The surface covered by the binder lay mainly along one helical stretch of a DUF7079 family protein from Pseudomonadaceae, where hydrophobic side chains sat among lysines, serines and an arginine. The binder was a 65-residue miniprotein. All structures and effects on binding described here were computed, not measured, and may be mistaken.

Target: MDQDHAKIRLVLSQVFVDTEIDYRSIAAQLGTADCRLLKEIFFEEVAPVCYPNLRAPVPPVWTIFDAQWLQAEIANRLARRRRSACAAIKDKILSSYLRLAFSEEWRRLEAELGHGYEK

Starting binder: SFEEFGAFASFAMEMFAYARRRMRREGDDSLENFRRLAREYNGGQYDLTDDILDDLFEAMQWAYN

This is the structural model for those sequences.
Amino acid sequence: MDQDHAKIRLVLSQVFVDTEIDYRSIAAQLGTADCRLLKEIFFEEVAPVCYPNLRAPVPPVWTIFDAQWLQAEIANRLARRRRSACAAIKDKILSSYLRLAFSEEWRRLEAELGHGYEK
Amino acid sequence: SFEEFGAFASFAMEMFAYARRRMRREGDDSLENFRRLAREYNGGQYDLTDDILDDLFEAMQWAYN
Repeated sequence: MDQDHAKIRLVLSQVFVDTEIDYRSIAAQLGTADCRLLKEIFFEEVAPVCYPNLRAPVPPVWTIFDAQWLQAEIANRLARRRRSACAAIKDKILSSYLRLAFSEEWRRLEAELGHGYEK
Repeated sequence: SFEEFGAFASFAMEMFAYARRRMRREGDDSLENFRRLAREYNGGQYDLTDDILDDLFEAMQWAYN
């Protein structure tokens, strides 16, 4: 279970690499995971940590996120939310913004999940 | 950029103040009333879906509680 969650986070992070995104391949790696669960992980955990990669040329340009780094950054963000009401409010507003800003990327991924797989 | 988030955050805080004032005056603090007031304030500026409005309602409650 924890391994499945960690894998889902890493696979979803591929949406935020600075390369052309293969949504069909990403969807195939997610398998039969519940689409509602995937959407929550995408907007509440992964996007907040990974979206800065697409907003500034942070050197180097990332083509893959490190798994241990990703887990640690998500854990740190969640811990800040628990310690600070200001952080929690800001994070909720941020996830609302990310749902607007990355709605197209989610739509493209969701379409591949709804198709299942095709050759 | 971060300017887009800053603009959205400012909009959200202003919307919270508007909605909270109206909800108190109307005596109706339900999520349904918040959604109505938020859409009214928004006037089509952002595509505020129910998912987004539910998140914003929670943020407003945290900000004023």

The binder's first helix laid F5 and F8 against the target around I93 and Y97, while its third ran past target residues L100, S96, K92 and I89. This design served as the current lead until a variant outranked it. Swaps always refer to the binder.

Round 1 combined F16→Y, at a first-helix residue that grazed target I93, with A59→S, at a third-helix residue resting on target K92. The variant ranked far lower, and no reliable complex emerged. Both swaps added a hydroxyl, which may have been costly to bury.

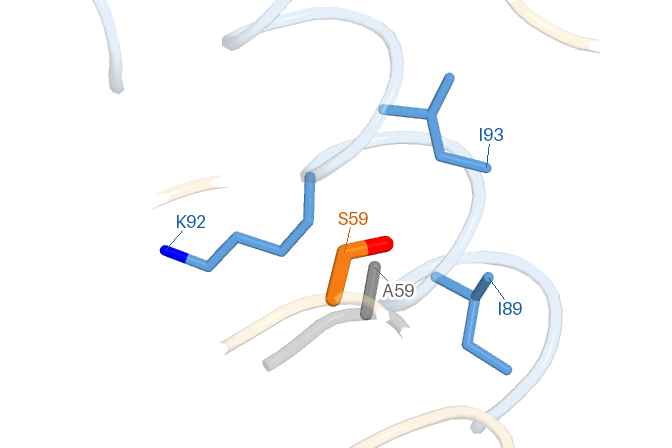
A59→S near target I89, K92 and I93, with the old side chain gray, the new one orange and target residues blue. Here and below, any dashes link polar atoms that lie close in one sampled model; the text goes by what most predictions agree on, which may be fewer bonds.

Round 2 made D55→E and L56→I in the third helix. D55 had formed salt bridges with target K92 and R99, close to the like charge of E44, and L56 had leaned on S96. The pair came out far behind in the prediction, with no dependable placement. Conservative as the swaps looked, extra reach or altered branching perhaps spoiled a close fit.

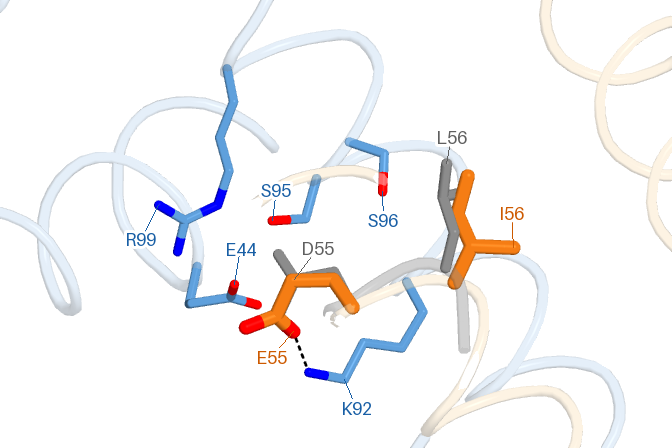
D55→E and L56→I beside target E44, K92, S96 and R99.

In round 3, I52→E replaced a third-helix residue lying against target R99 and L100, and E58→D shortened a salt-bridge partner of K92. A much weaker binder was expected. Its position on the target was uncertain, but a carboxylate would plausibly make a poor neighbor for L100.

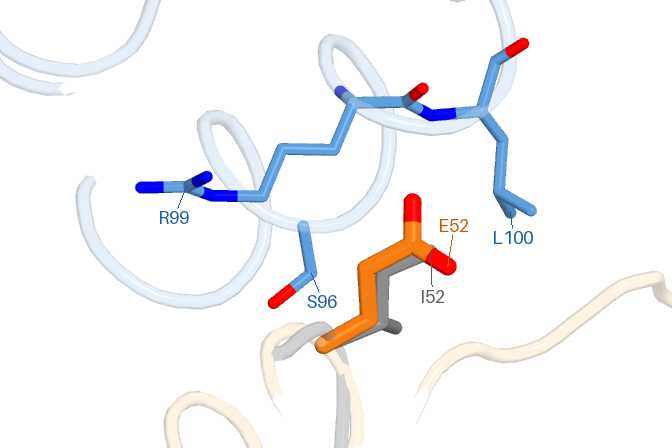
I52→E, overlaid on the earlier complex, near target S96, R99 and L100.

Round 4 brought E3→Y and E4→S to the N-terminal loop. E3 had no lasting target contact, whereas E4 lay against target Y97 and hydrogen-bonded to it. This design ranked higher and became the current lead. Y3 now packed against Y97 and bonded to it through its own backbone, while S4 only brushed it, and binder D51 lost its salt bridge to target K39. Aromatic packing may have outweighed the losses, though neither swap was tried alone.

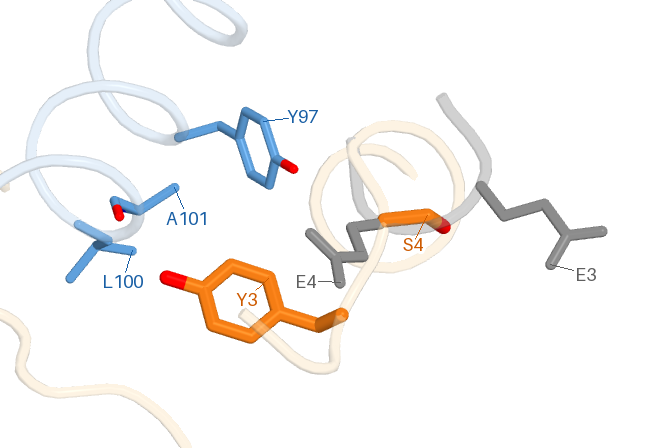
E3→Y and E4→S by target Y97, L100 and A101, with the old binder overlaid on the new complex.

Round 5 paired Y46→V with D47→Y in the loop before the third helix, where Y46 rested on target L100 and D47 skimmed it. The prediction put the variant far behind. V46 still met L100, and Y47 hardly did. Binder A59 and W62 lost their packing on target K92, so the third helix may have shifted unfavorably despite new polar contacts to K39 and S95.

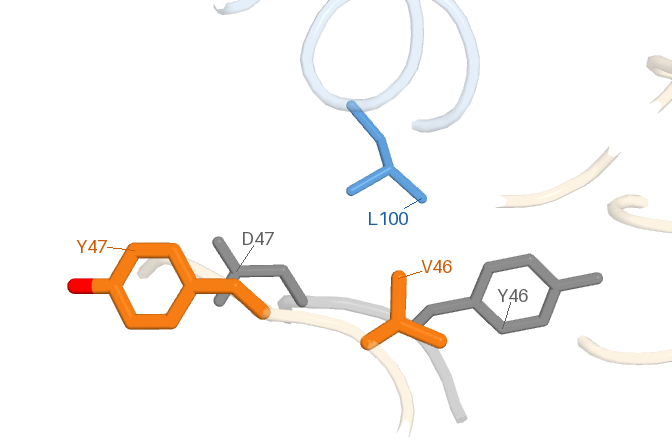
Y46→V and D47→Y next to target L100.

Y46→V, at the L100 contact, returned in round 6 alongside E58→Y, which replaced an acid paired with target K92. The result ranked much lower. V46 remained on L100 and Y58 lay against K92, but the salt bridge was gone. That loss, or valine's smaller surface, could have been responsible.

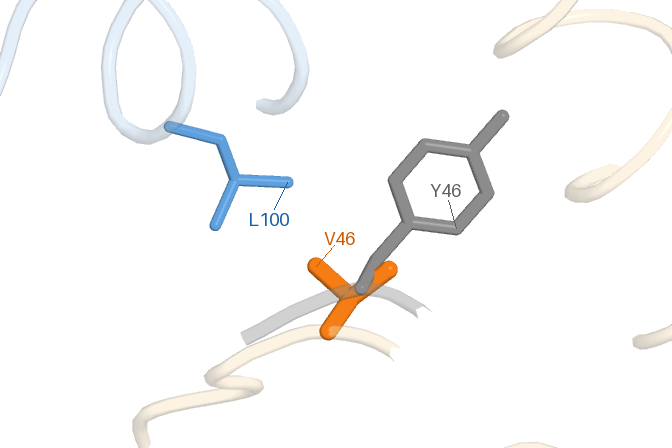
Y46→V next to target L100.

Round 7 tried L56→F at the contact with target S96, and E58→D at the bridge to K92. This was expected to be a far weaker binder. Both contacts survived, and binder A12 reached target I93, yet I52 no longer packed on R99, nor D55 on K92. The bulkier ring possibly nudged the helix away.

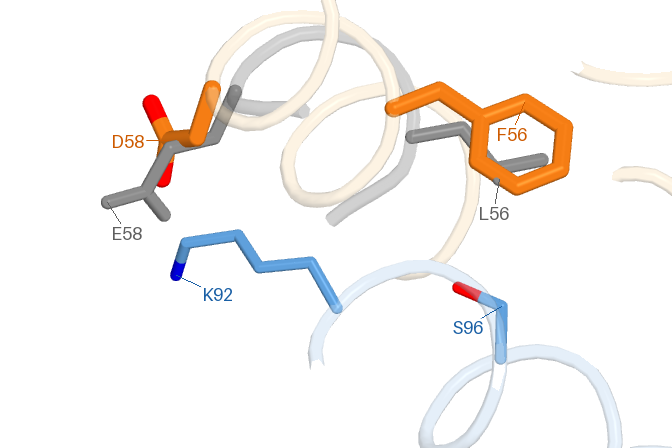
L56→F and E58→D with target S96 and K92.

Round 8 introduced F5→R and I52→N. F5 had nestled among target K90, I93, L94 and Y97, and I52 in the current lead covered S96, R99 and L100. The design fell far behind in the prediction. R5 hydrogen-bonded to target Y51 but left K90 and I93, while N52 traded its packing for hydrogen bonds with S96. The polar bonds apparently did not repay the lost hydrophobic cover.

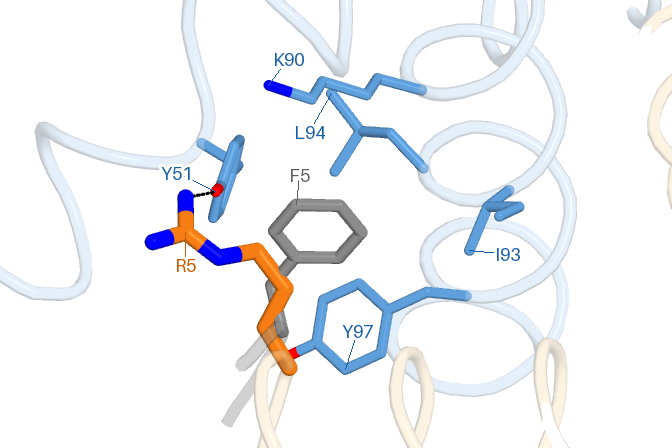
F5→R among target Y51, K90, I93, L94 and Y97.

In round 9 the swaps were F8→M, at a ring touching target I93, S96, Y97 and L100, and I52→L, at the contact with S96, R99 and L100. The variant ranked far lower and could not be placed with confidence. Since both residues stayed hydrophobic, shape seemed to matter at one or both sites.

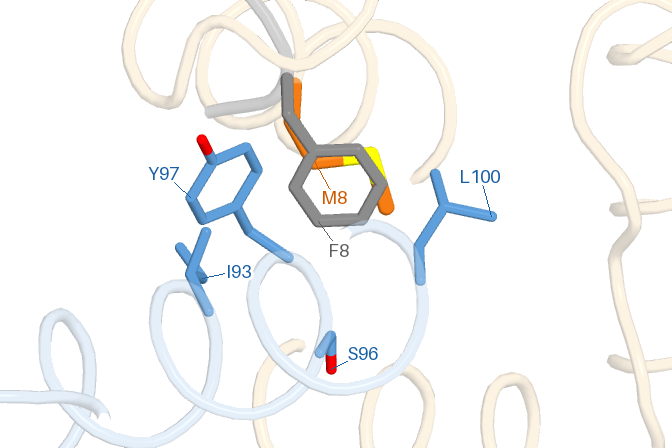
F8→M facing target I93, S96, Y97 and L100.

Round 10 removed the rings lying on the target's K90-to-Y97 patch and on L100, through F5→E and Y46→M respectively. Predicted binding was much weaker. M46 kept to L100, but E5 retained only L94 and Y97, probably because a charged side chain could not cover I93 as phenylalanine had.

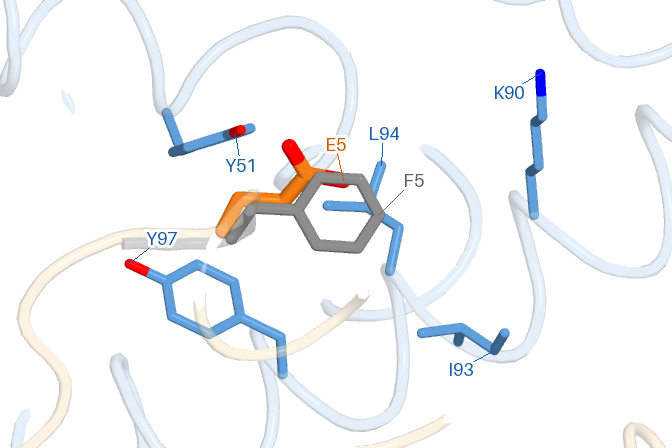
F5→E among target Y51, K90, I93, L94 and Y97.

Round 11 joined D51→K, at a third-helix residue just within reach of target K39, to A59→L, against K92. The pair ranked far below the current lead and yielded no trustworthy complex. Lysine may have been repelled by K39, or leucine may have lacked room.

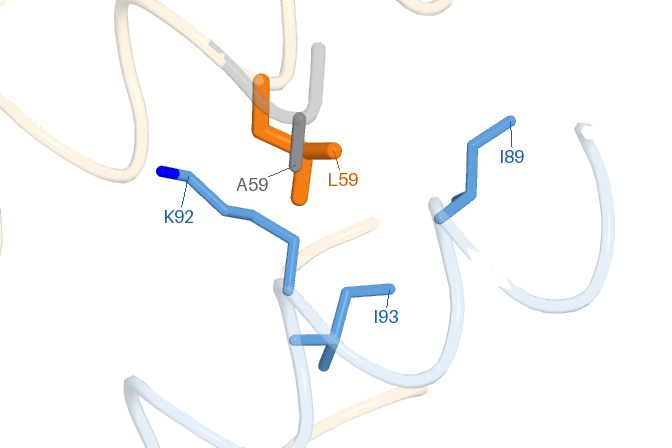
A59→L near target I89, K92 and I93.

F5→K and F8→N, in round 12, replaced the two rings that shared target I93 and Y97. This variant came out far behind in the prediction. No convincing binding arrangement appeared, presumably because the first helix had lost much of its hydrophobic face.

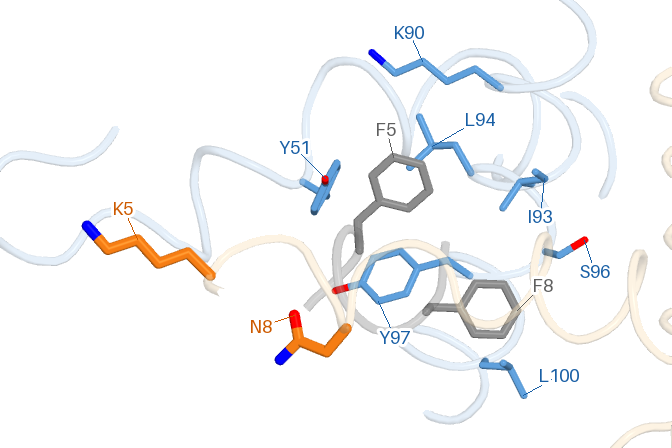
F5→K and F8→N, overlaid on the earlier complex, around target I93, L94, Y97 and L100.

Round 13 coupled S4→N, at the fringe of target Y97, with F5→Q, on the patch from K90 to Y97. It ranked lower, though by less than the other F5 variants. N4 remained marginal. Q5 bonded to target Y51 and packed on it and Y97, but gave up K90, I93 and L94, again suggesting that a hydrogen bond was a poor exchange for the ring.

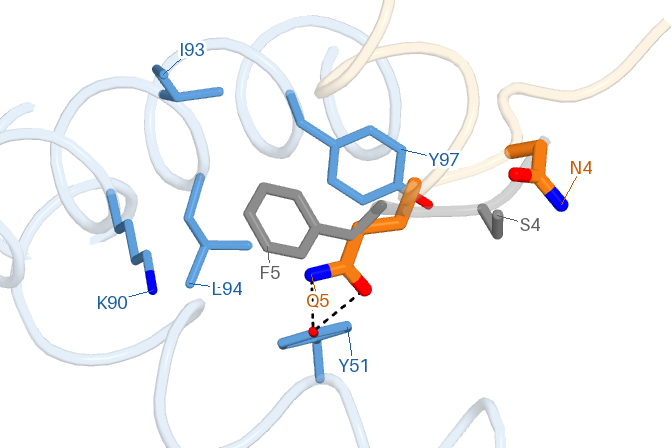
S4→N and F5→Q near target Y51, I93, L94 and Y97.

Round 14 made D55→N, at the acid that bridged target K92 and R99 near E44, and W62→I, at a third-helix residue covering A88, I89 and K92. The design was expected to be a stronger binder and took over as the current lead. N55 hydrogen-bonded to S95, S96 and K92, including the lysine's backbone, while I62 settled on A85 and I89. Binder D51 now bridged target K39 and R99, and A12 packed on I93. An amide can donate hydrogen bonds as aspartate cannot, and it likely relieved repulsion from E44, although I62 may have shared the credit.

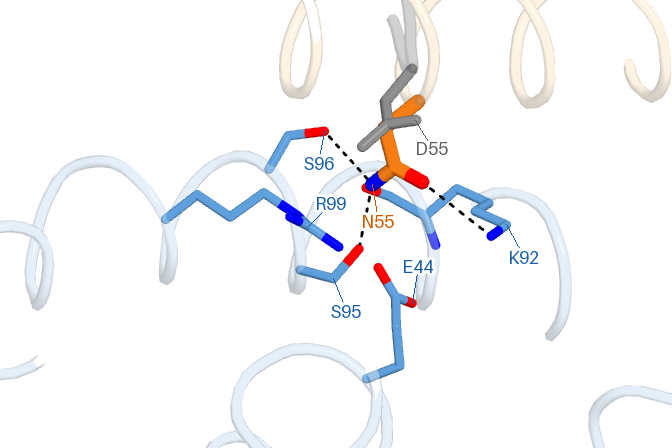
D55→N amid target E44, K92, S95, S96 and R99.

Round 15 applied F8→L to the ring spanning target I93 to L100, and N55→H to the amide bonded to K92, S95 and S96. The ranking dropped steeply. L8 failed to reach I93, and binder F16 left it too. H55 bonded to E44 and S95 but no longer to K92 or S96. The leucine may have been too small, or the histidine too bulky.

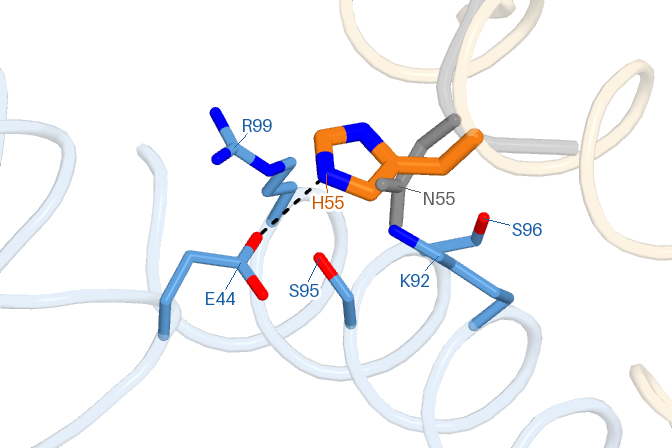
N55→H amid target E44, K92, S95, S96 and R99.

In round 16, A9→E altered a first-helix residue at the edge of target I93, and D51→A removed the acid bridging K39 and R99. The variant came out about level in the prediction, so the current lead stayed. E9 and binder L56 packed on I93, while A51 had no steady partner. Either the salt bridges were worth little or the new packing offset them.

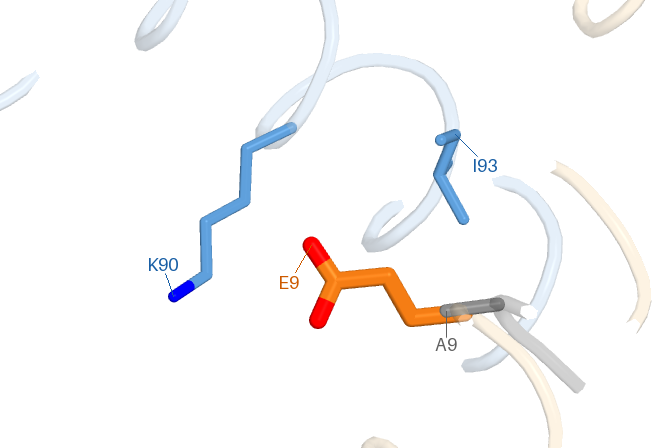
A9→E beside target K90 and I93.

Round 17 combined A59→G, against target K92, with M60→F, at a third-helix residue without stable target contact. It came out ahead in the prediction, and both swaps were kept. G59 only grazed I89 and K92, and F60 still did not engage the target. Elsewhere, binder Y3 gained packing on target L100, N55 on R99 and I62 on A88. Glycine perhaps allowed a closer approach, or phenylalanine altered the binder's internal packing, but the contacts did not settle the cause.

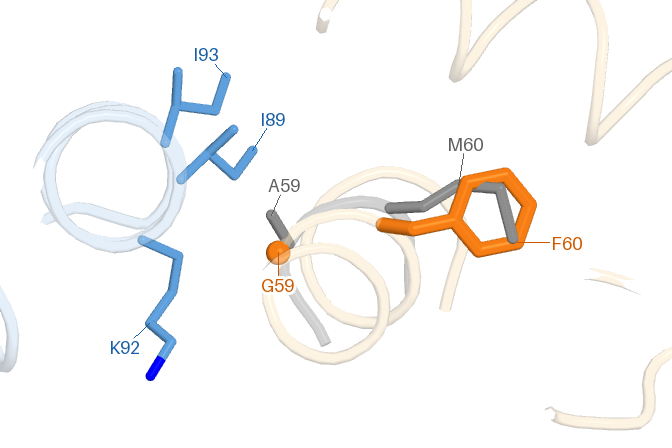
A59→G and M60→F near target I89, K92 and I93.

That design was the best overall, carrying E3→Y, E4→S, D55→N, A59→G, M60→F and W62→I. It ranked far above the start, with a confidently predicted interface.

Final binder: SFYSFGAFASFAMEMFAYARRRMRREGDDSLENFRRLAREYNGGQYDLTDDILDNLFEGFQIAYN

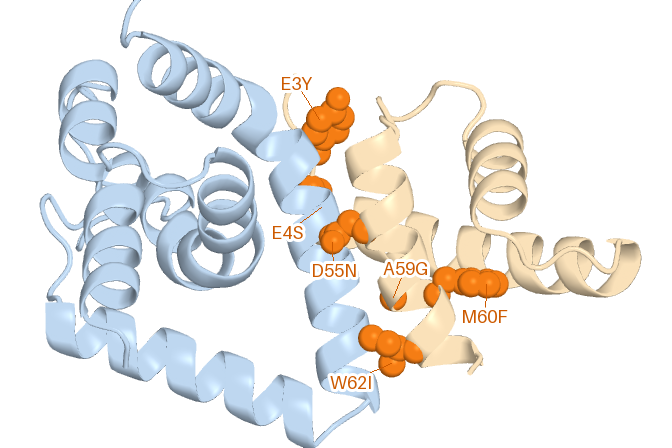
The final complex, with the target pale blue, the binder pale orange and side chains changed from the start as orange spheres.

Although swaps always came in pairs, the predictions favored a consistent pattern. The target's hydrophobic patch of I93, L94, Y97 and L100 was best served by aromatic binder residues: Y3, F5, F8 and Y46. Binder I52 suited target R99 and L100, L56 suited S96, and I62 fitted A85, A88 and I89. Among the polar contacts, the preferred arrangement was a neutral amide at binder position 55, facing target K92, S95 and S96, and a glutamate at 58 for K92. The acid at 51 appeared more negotiable, and position 59 fared best kept tiny, with glycine accompanied by F60. The predictions argued against polar or charged side chains at binder positions 5, 8 and 52, against enlarging 55 or 59, and against assuming that one hydrophobic shape could stand in for another at 8, 46, 52 or 56.